Fitting a nanobody to a mixed surface on a RelE/ParE family toxin

A surface that mixes hydrocarbon with charge poses a chemical problem: a binder must cover the nonpolar side chains without stripping water from polar neighbours it cannot pair with. The site considered here, on a type II toxin-antitoxin system RelE/ParE family toxin from Photobacterium leiognathi, is such a surface. It is mostly helical, with a short stretch of strand alongside.

The target sequence is: MSNTVFYTKTFNNTVDERINHLSQWNDKNSVIDKILTLIGKFEDNVTANPTMYAISPELLDIGHSGVRVFKHDGFKVLYKYDDVDNTIHALLLISDKQDLVKSLIEHCLIYR

The starting nanobody (VHH) is: EVQLVESGGGLVQAGGSLRLSCVASGIISSKSPLAWYRQPPGNERDWVATIYGGFILYADSVKGRFTVSRDNAKNTLYLQMNSLEPEDTATYYCWDRKNKIWGQGTLVTVSS

Co-folded model of the target and the binder:
């Protein structure tokens, strides 16, 4: 009865993008450390309580039901929870300054 | 106390393959972040790959050639290295981020 987290290819691409972007002005190892801490917090929290974070009403309005948003340390992780097989799919990592709807639209075609 | 012991290093020709192992002793959670780093001769230690729960991330320089995996039953972290090139020559270290413990390192030398 444990929840399993899967990371999509699109999620990995957004992590790579964020690391590359931040590493232009910061020590790369420090950036990786920050991102891994964020992902660790995400995984710990959502495996303990997958529905702890609210479904985004903004994304529901454009036809993306069931997308939940984890927020930590200036970043957001978009994810879905499937309660039939107790799986969690991490979809995107974005900064707080990025538009949720715009980011999902831009990556939805790649995400699938 | 927790200890990390790397093995599997050696001399290999360019284009070859090598599999590194990192065996952990002591108390290590199956969800603890584990990583591979490498230190080329005369250079700083560089991040190679991370596995944290279900999350796996690779440095751009090794993506597609290296595969990290974890056997929780054997408390072992693996690094499968394919299509090796001389620039992959380095001492490879296993890193337990939660306990802040490094292994002793295993030397990989890739000859041209």

Residues are numbered sequentially along each chain, not by an antibody scheme. All structures are computed, and each effect on binding is a judgement drawn from a predicted interface, not a measurement. Every round alters the template, meaning the best design so far, and is compared with it.

At the outset, the binder's CDR2 lies across the nonpolar residues: F55 meets target Y7, F11, V15, L36 and I39, while binder T50, Y52 and L57 touch target L36, G40 and V15, respectively. Framework W47 rests on target I32. Binder R97, in CDR3, pairs with target D33, and framework K63 with target D16, which also has binder D60 nearby.

The first round makes the CDR2 change I56→V, which is predicted to be neutral. Both side chains only graze target N12, so removing a methyl group costs no evident packing. The template keeps isoleucine.

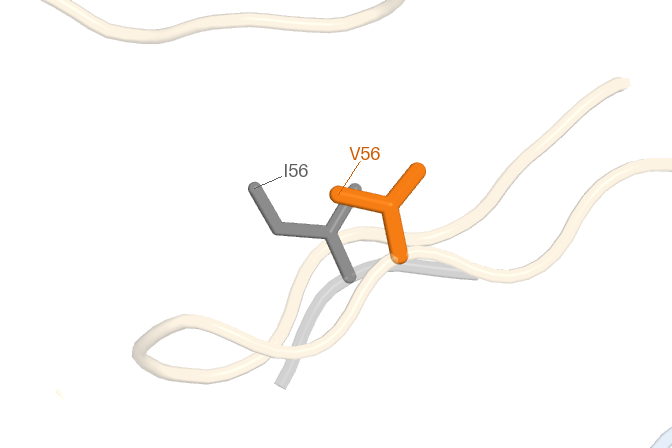
Binder I56→V, with no target residue near enough to draw; close-ups show the old side chain in gray, the new one in orange and target residues in blue. In every panel, a dashed line is a polar contact in that particular model; the text follows the consensus of the predictions, so the two can differ.

Next door, L57→T is expected to hurt. Leucine lies against target V15, whereas the threonine variant cannot be placed on the target with confidence. A shorter, more polar side chain may cover the valine poorly, though no reliable structure supports that inference. Leucine stays.

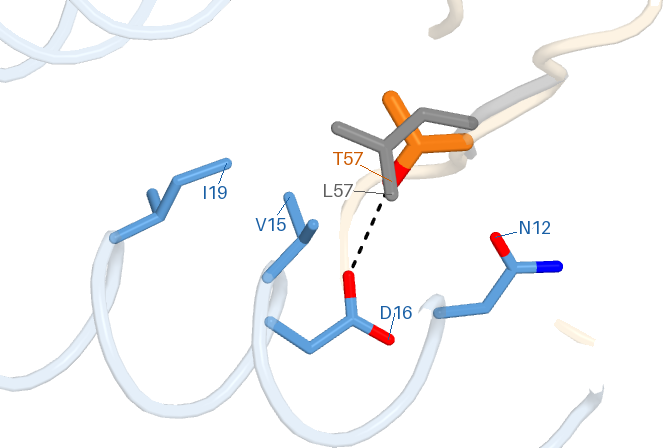
Binder L57→T beside target N12, V15, D16 and I19.

With F55→G, also in CDR2, predicted affinity is about the same. The ring's packing against target Y7, F11, V15, L36 and I39 disappears, and glycine merely brushes target N12, while binder R97 gains contact with target L36. These contacts do not explain why so large a deletion is tolerated. Phenylalanine is retained.

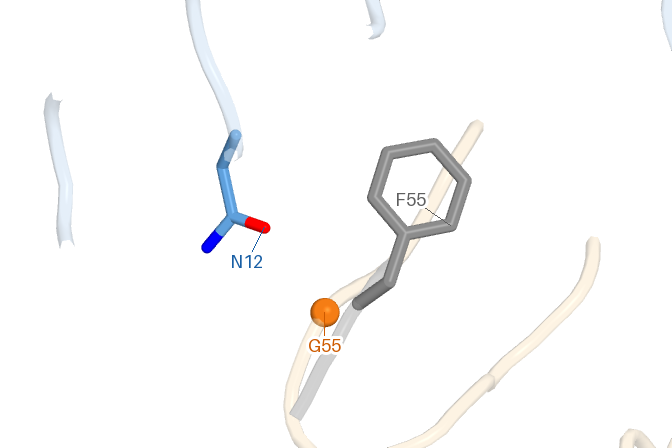
Binder F55→G near target N12, with the old binder laid onto the new pose.

The change I56→T is expected neither to help nor to hurt. Threonine remains on the fringe of target N12, as isoleucine is. Binder Y52 gains packing and a hydrogen bond with target E43, and binder L57 reaches target I19, but these additions bring no net advantage and the template stands.

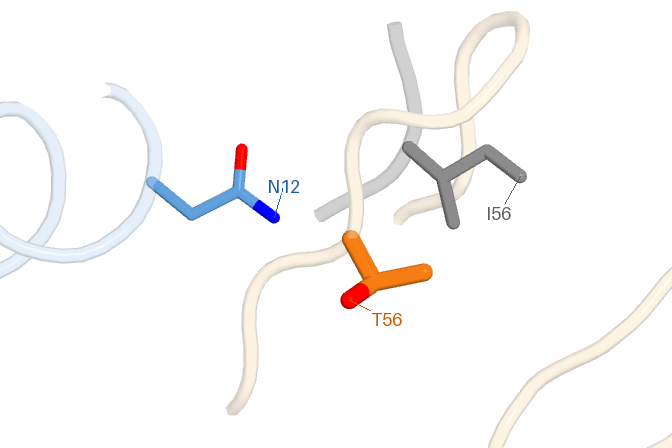
Binder I56→T beside target N12.

The CDR2 change G54→S gives a better predicted binder. Glycine hardly reaches target Y7, whereas serine packs against it. A small side chain plausibly fills space beside the target's strand while offering a hydroxyl to the polar groups there. S54 enters the template.

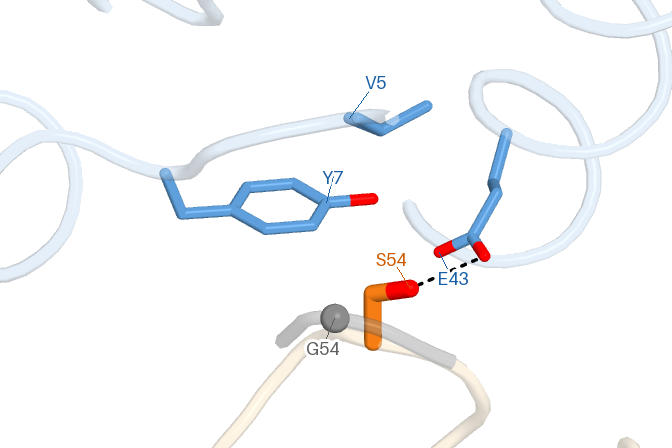
Binder G54→S with target V5, Y7 and E43.

In the same loop, Y52→V is expected to enhance affinity. Tyrosine lies over target G40; valine instead meets target L36, and binder K31 in CDR1 gains a hydrogen bond to target T47. A compact nonpolar group may let the loop sit more comfortably against the helix than a long aromatic one does. V52 is carried forward.

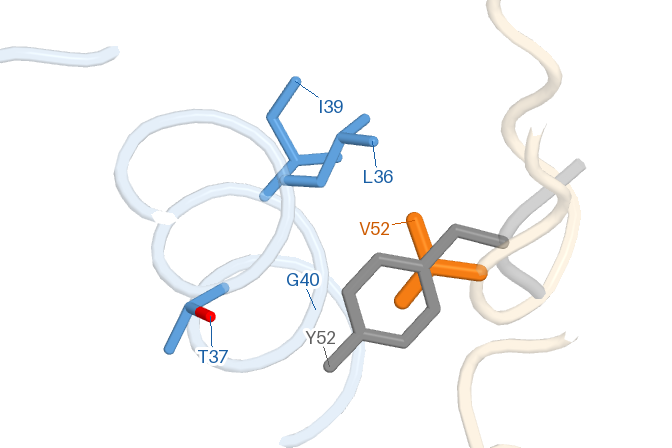
Binder Y52→V with target L36, T37, I39 and G40.

In CDR3, R97→K is predicted to be beneficial. Lysine preserves arginine's packing and salt bridge with target D33 and also touches target L36. Around it, binder P33 reaches target L36, binder V52 shifts from that leucine to target I39, and the backbone of framework R45 hydrogen-bonds to target N29, although binder S54 loses hydrogen bonds it had formed with target E43. The slimmer cation seems to allow a better overall fit without giving up the charge pair. K97 joins the template.

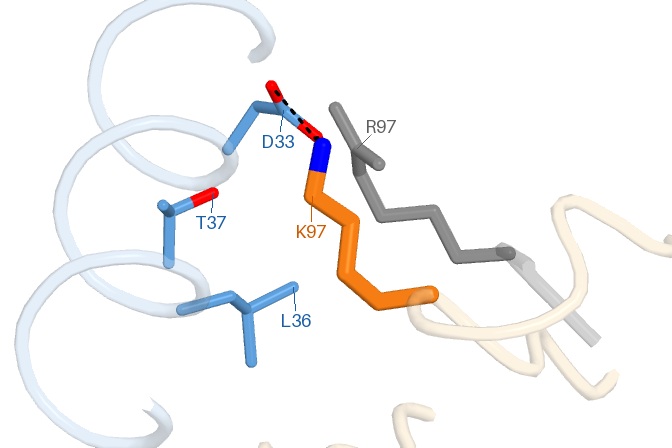
Binder R97→K with target D33, L36 and T37.

On this template, F55→L is expected to reduce affinity. Leucine keeps contact with target Y7, F11 and I39 but trades target V15 for N12. Binder P33 leaves target L36, binder L57 leaves target N12, and the hydrogen bond from binder S54 moves from the backbone of target V5 to that of Y7. The flat ring may span the patch better in the present pose, but glycine's tolerance on the starting design argues against a general need for it. The change is discarded.

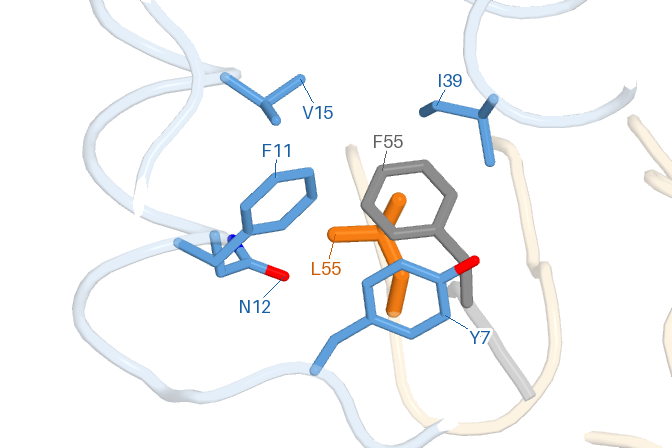
Binder F55→L with target Y7, F11, N12, V15 and I39.

Combining F55→L with K98→D in CDR3 yields a poorer predicted binder. Leucine again exchanges target V15 for N12, and binder V52 loses target I39. Neither lysine nor aspartate at binder position 98 holds a steady contact. Since F55→L is unfavorable alone, the result says little about the charge reversal, and neither change is kept.

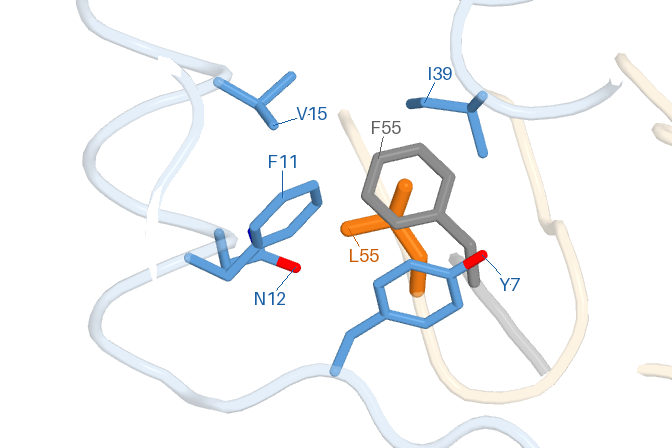
Binder F55→L, made together with K98→D, with target Y7, F11, N12, V15 and I39.

The pairing of K31→N in CDR1 with F55→I is predicted to be strongly deleterious. In the template, the lysine hydrogen-bonds to target T47 and the phenylalanine covers the nonpolar patch; the variant has no dependable pose. Asparagine's shorter reach and isoleucine's branching are both possible causes, and this round cannot separate them. Both are dropped.

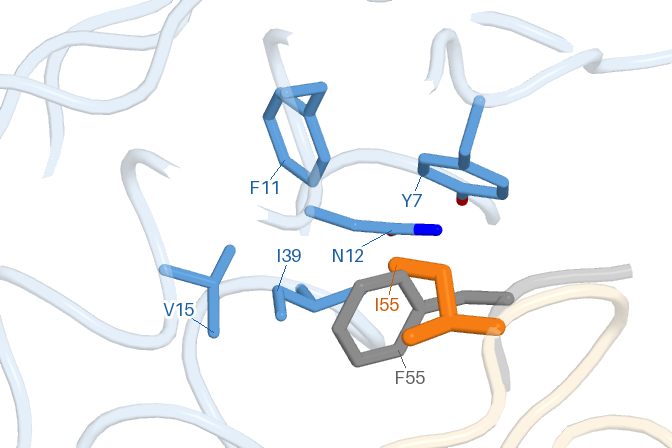
Binder F55→I, made together with K31→N, with target Y7, F11, N12, V15 and I39.

Introducing S54→R leaves predicted binding essentially level. Arginine retains the hydrogen bond to the backbone of target V5, packs against target T4 and E43, and hydrogen-bonds to E43 through its own backbone. Binder V52, F55 and L57 gain packing, but binder K31, P33 and R45 lose their links to target T47, L36 and N29. Gains and losses appear to cancel, so serine remains.

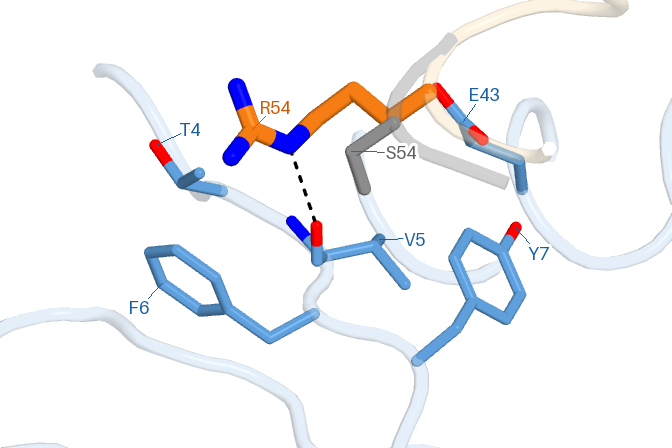
Binder S54→R with target T4, V5, F6, Y7 and E43.

The change V52→K is expected to hurt. Lysine lies on target L36 and G40 in place of valine's contact with I39, and forms no salt bridge. Binder S54 regains hydrogen bonds to target E43, while binder K31 exchanges its bond to target T47 for packing on D44. As with tyrosine, a longer side chain at G40 accompanies the poorer result, suggesting limited room; an unpaired charge may add to the cost. Valine stays.

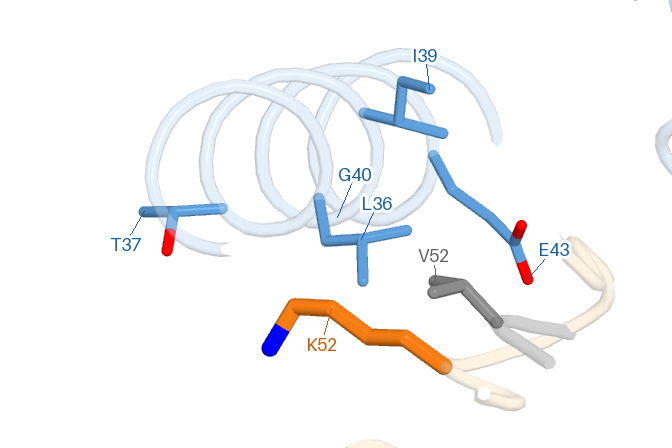
Binder V52→K with target L36, T37, I39, G40 and E43.

For I56→N, the prediction is a poorer binder. The backbone hydrogen bond that this position now makes to target N12 survives, while binder L57 loses that asparagine and binder K97 gains target T37. The contacts offer no clear cause. Isoleucine, valine and threonine all branch at the beta carbon, so asparagine may support the local backbone shape less well. It is not adopted.

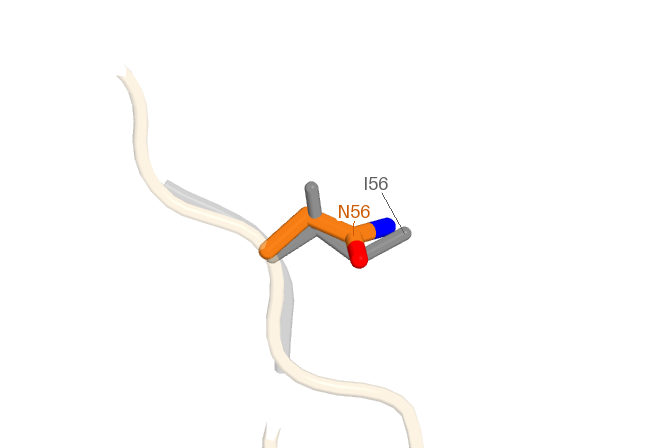
Binder I56→N, with no target residue near enough to draw.

Together, the CDR2 changes T50→A and I56→T are predicted to be neutral. Alanine still packs on target L36, suggesting that the hydroxyl at binder position 50 is dispensable. T56 gives up the backbone hydrogen bond to target N12, and binder P33 and L57 lose contact with target L36 and N12, without apparent penalty. The template is unchanged.

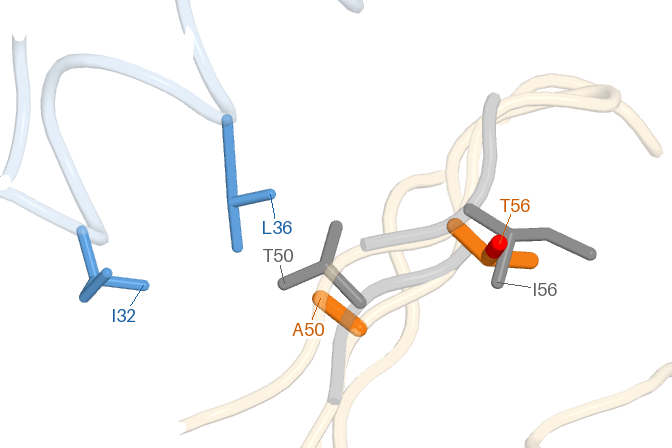
Binder T50→A and I56→T, with target I32 and L36.

No appreciable effect on affinity is expected from Y58→F. Either ring at this CDR2 position only skirts target D16, so the hydroxyl has no evident interface role to lose. Tyrosine is kept.

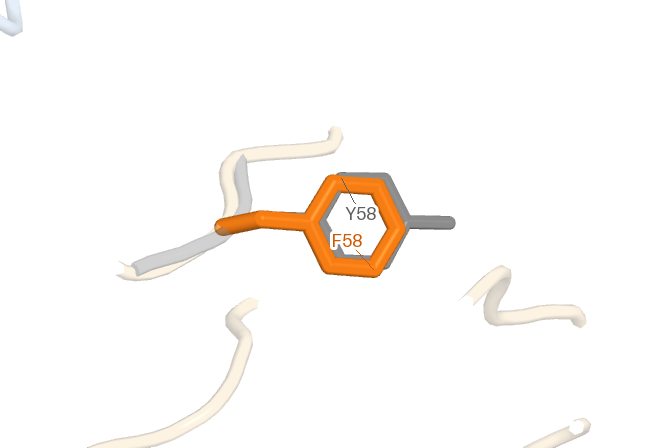
Binder Y58→F, with no target residue near enough to draw.

Making S54→R alongside I56→T is also predicted to be neutral. Arginine packs on target T4 and F6 and hydrogen-bonds to the backbone of target V5, while its own backbone bonds to target E43. Binder positions 56 and 57 loosen their hold on target N12. Each change has been neutral separately, and the pair is not carried forward.

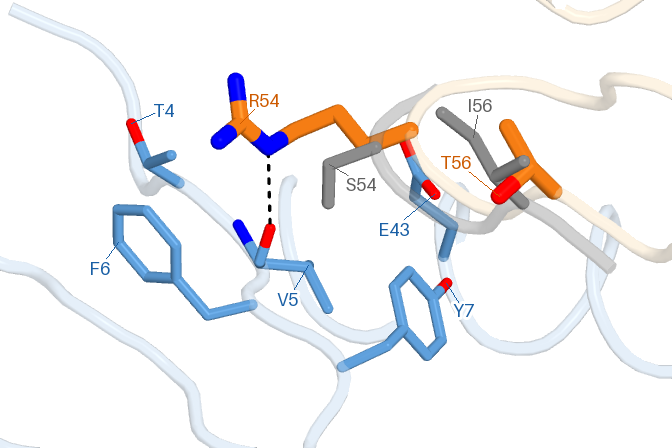
Binder S54→R and I56→T, with target T4, V5, F6, Y7 and E43.

The combination of L34→T in CDR1 with S54→R is expected to enhance affinity. Arginine replaces serine's hydrogen bond to the backbone of target V5 with packing along target T4, F6 and Y7, and binder K97 lets go of target L36. Binder residue 34 scarcely touches target L36 in either form. Because R54 alone is neutral, T34 appears to contribute, perhaps by adjusting the nanobody's internal packing, but it is never tested without R54. Both changes enter the template.

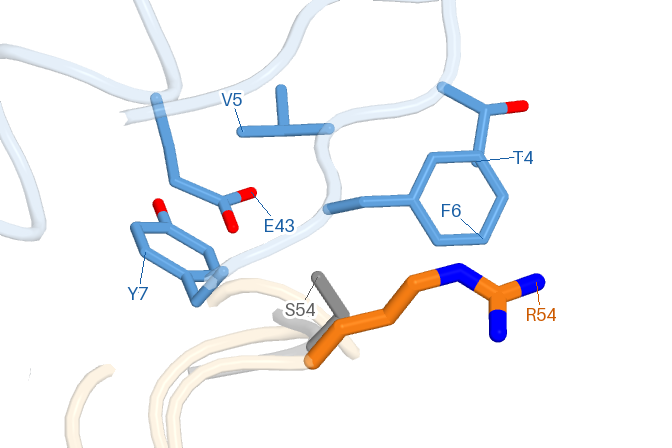
Binder S54→R, made together with L34→T, with target T4, V5, F6, Y7 and E43.

This design is the best overall. It carries L34→T, Y52→V, G54→R and R97→K, has a confidently modelled interface, and is a far better predicted binder than the starting nanobody.

Its sequence is: EVQLVESGGGLVQAGGSLRLSCVASGIISSKSPTAWYRQPPGNERDWVATIVGRFILYADSVKGRFTVSRDNAKNTLYLQMNSLEPEDTATYYCWDKKNKIWGQGTLVTVSS

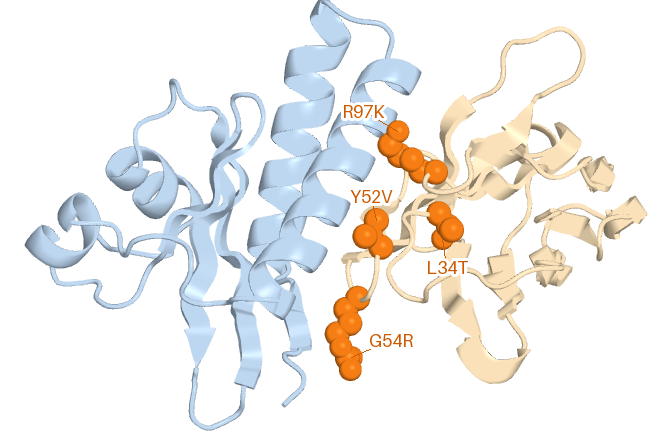
The final complex, with the target in pale blue, the binder in pale orange and side chains that differ from the start as orange spheres.

The predictions favor a binder that covers this target's nonpolar centre with well-fitted side chains. Binder position 52 does best with compact valine near target L36 and I39, and position 57 with leucine against target V15. In the improved pose, phenylalanine is preferred over leucine at binder position 55, across target Y7, F11, V15 and I39, although the starting design tolerates glycine. Binder P33 and a small residue at position 50 cover target L36, and framework W47 covers target K28 and I32. Along the target's strand, binder position 54 benefits from a side chain: serine, or arginine, which does best when accompanied by T34.

Around this centre, the favored design sets lysines against polar target residues: K97 with D33 and T37, K63 with D16, K98 with D44, and K31 with T47. Only K97 is supported by an isolated change, in which it outperforms arginine. Binder position 58 accepts either aromatic ring tried, and position 56 accepts beta-branched residues. The predictions advise against tyrosine or lysine at binder position 52, asparagine at 56, threonine at 57, and especially the combination of N31 with I55.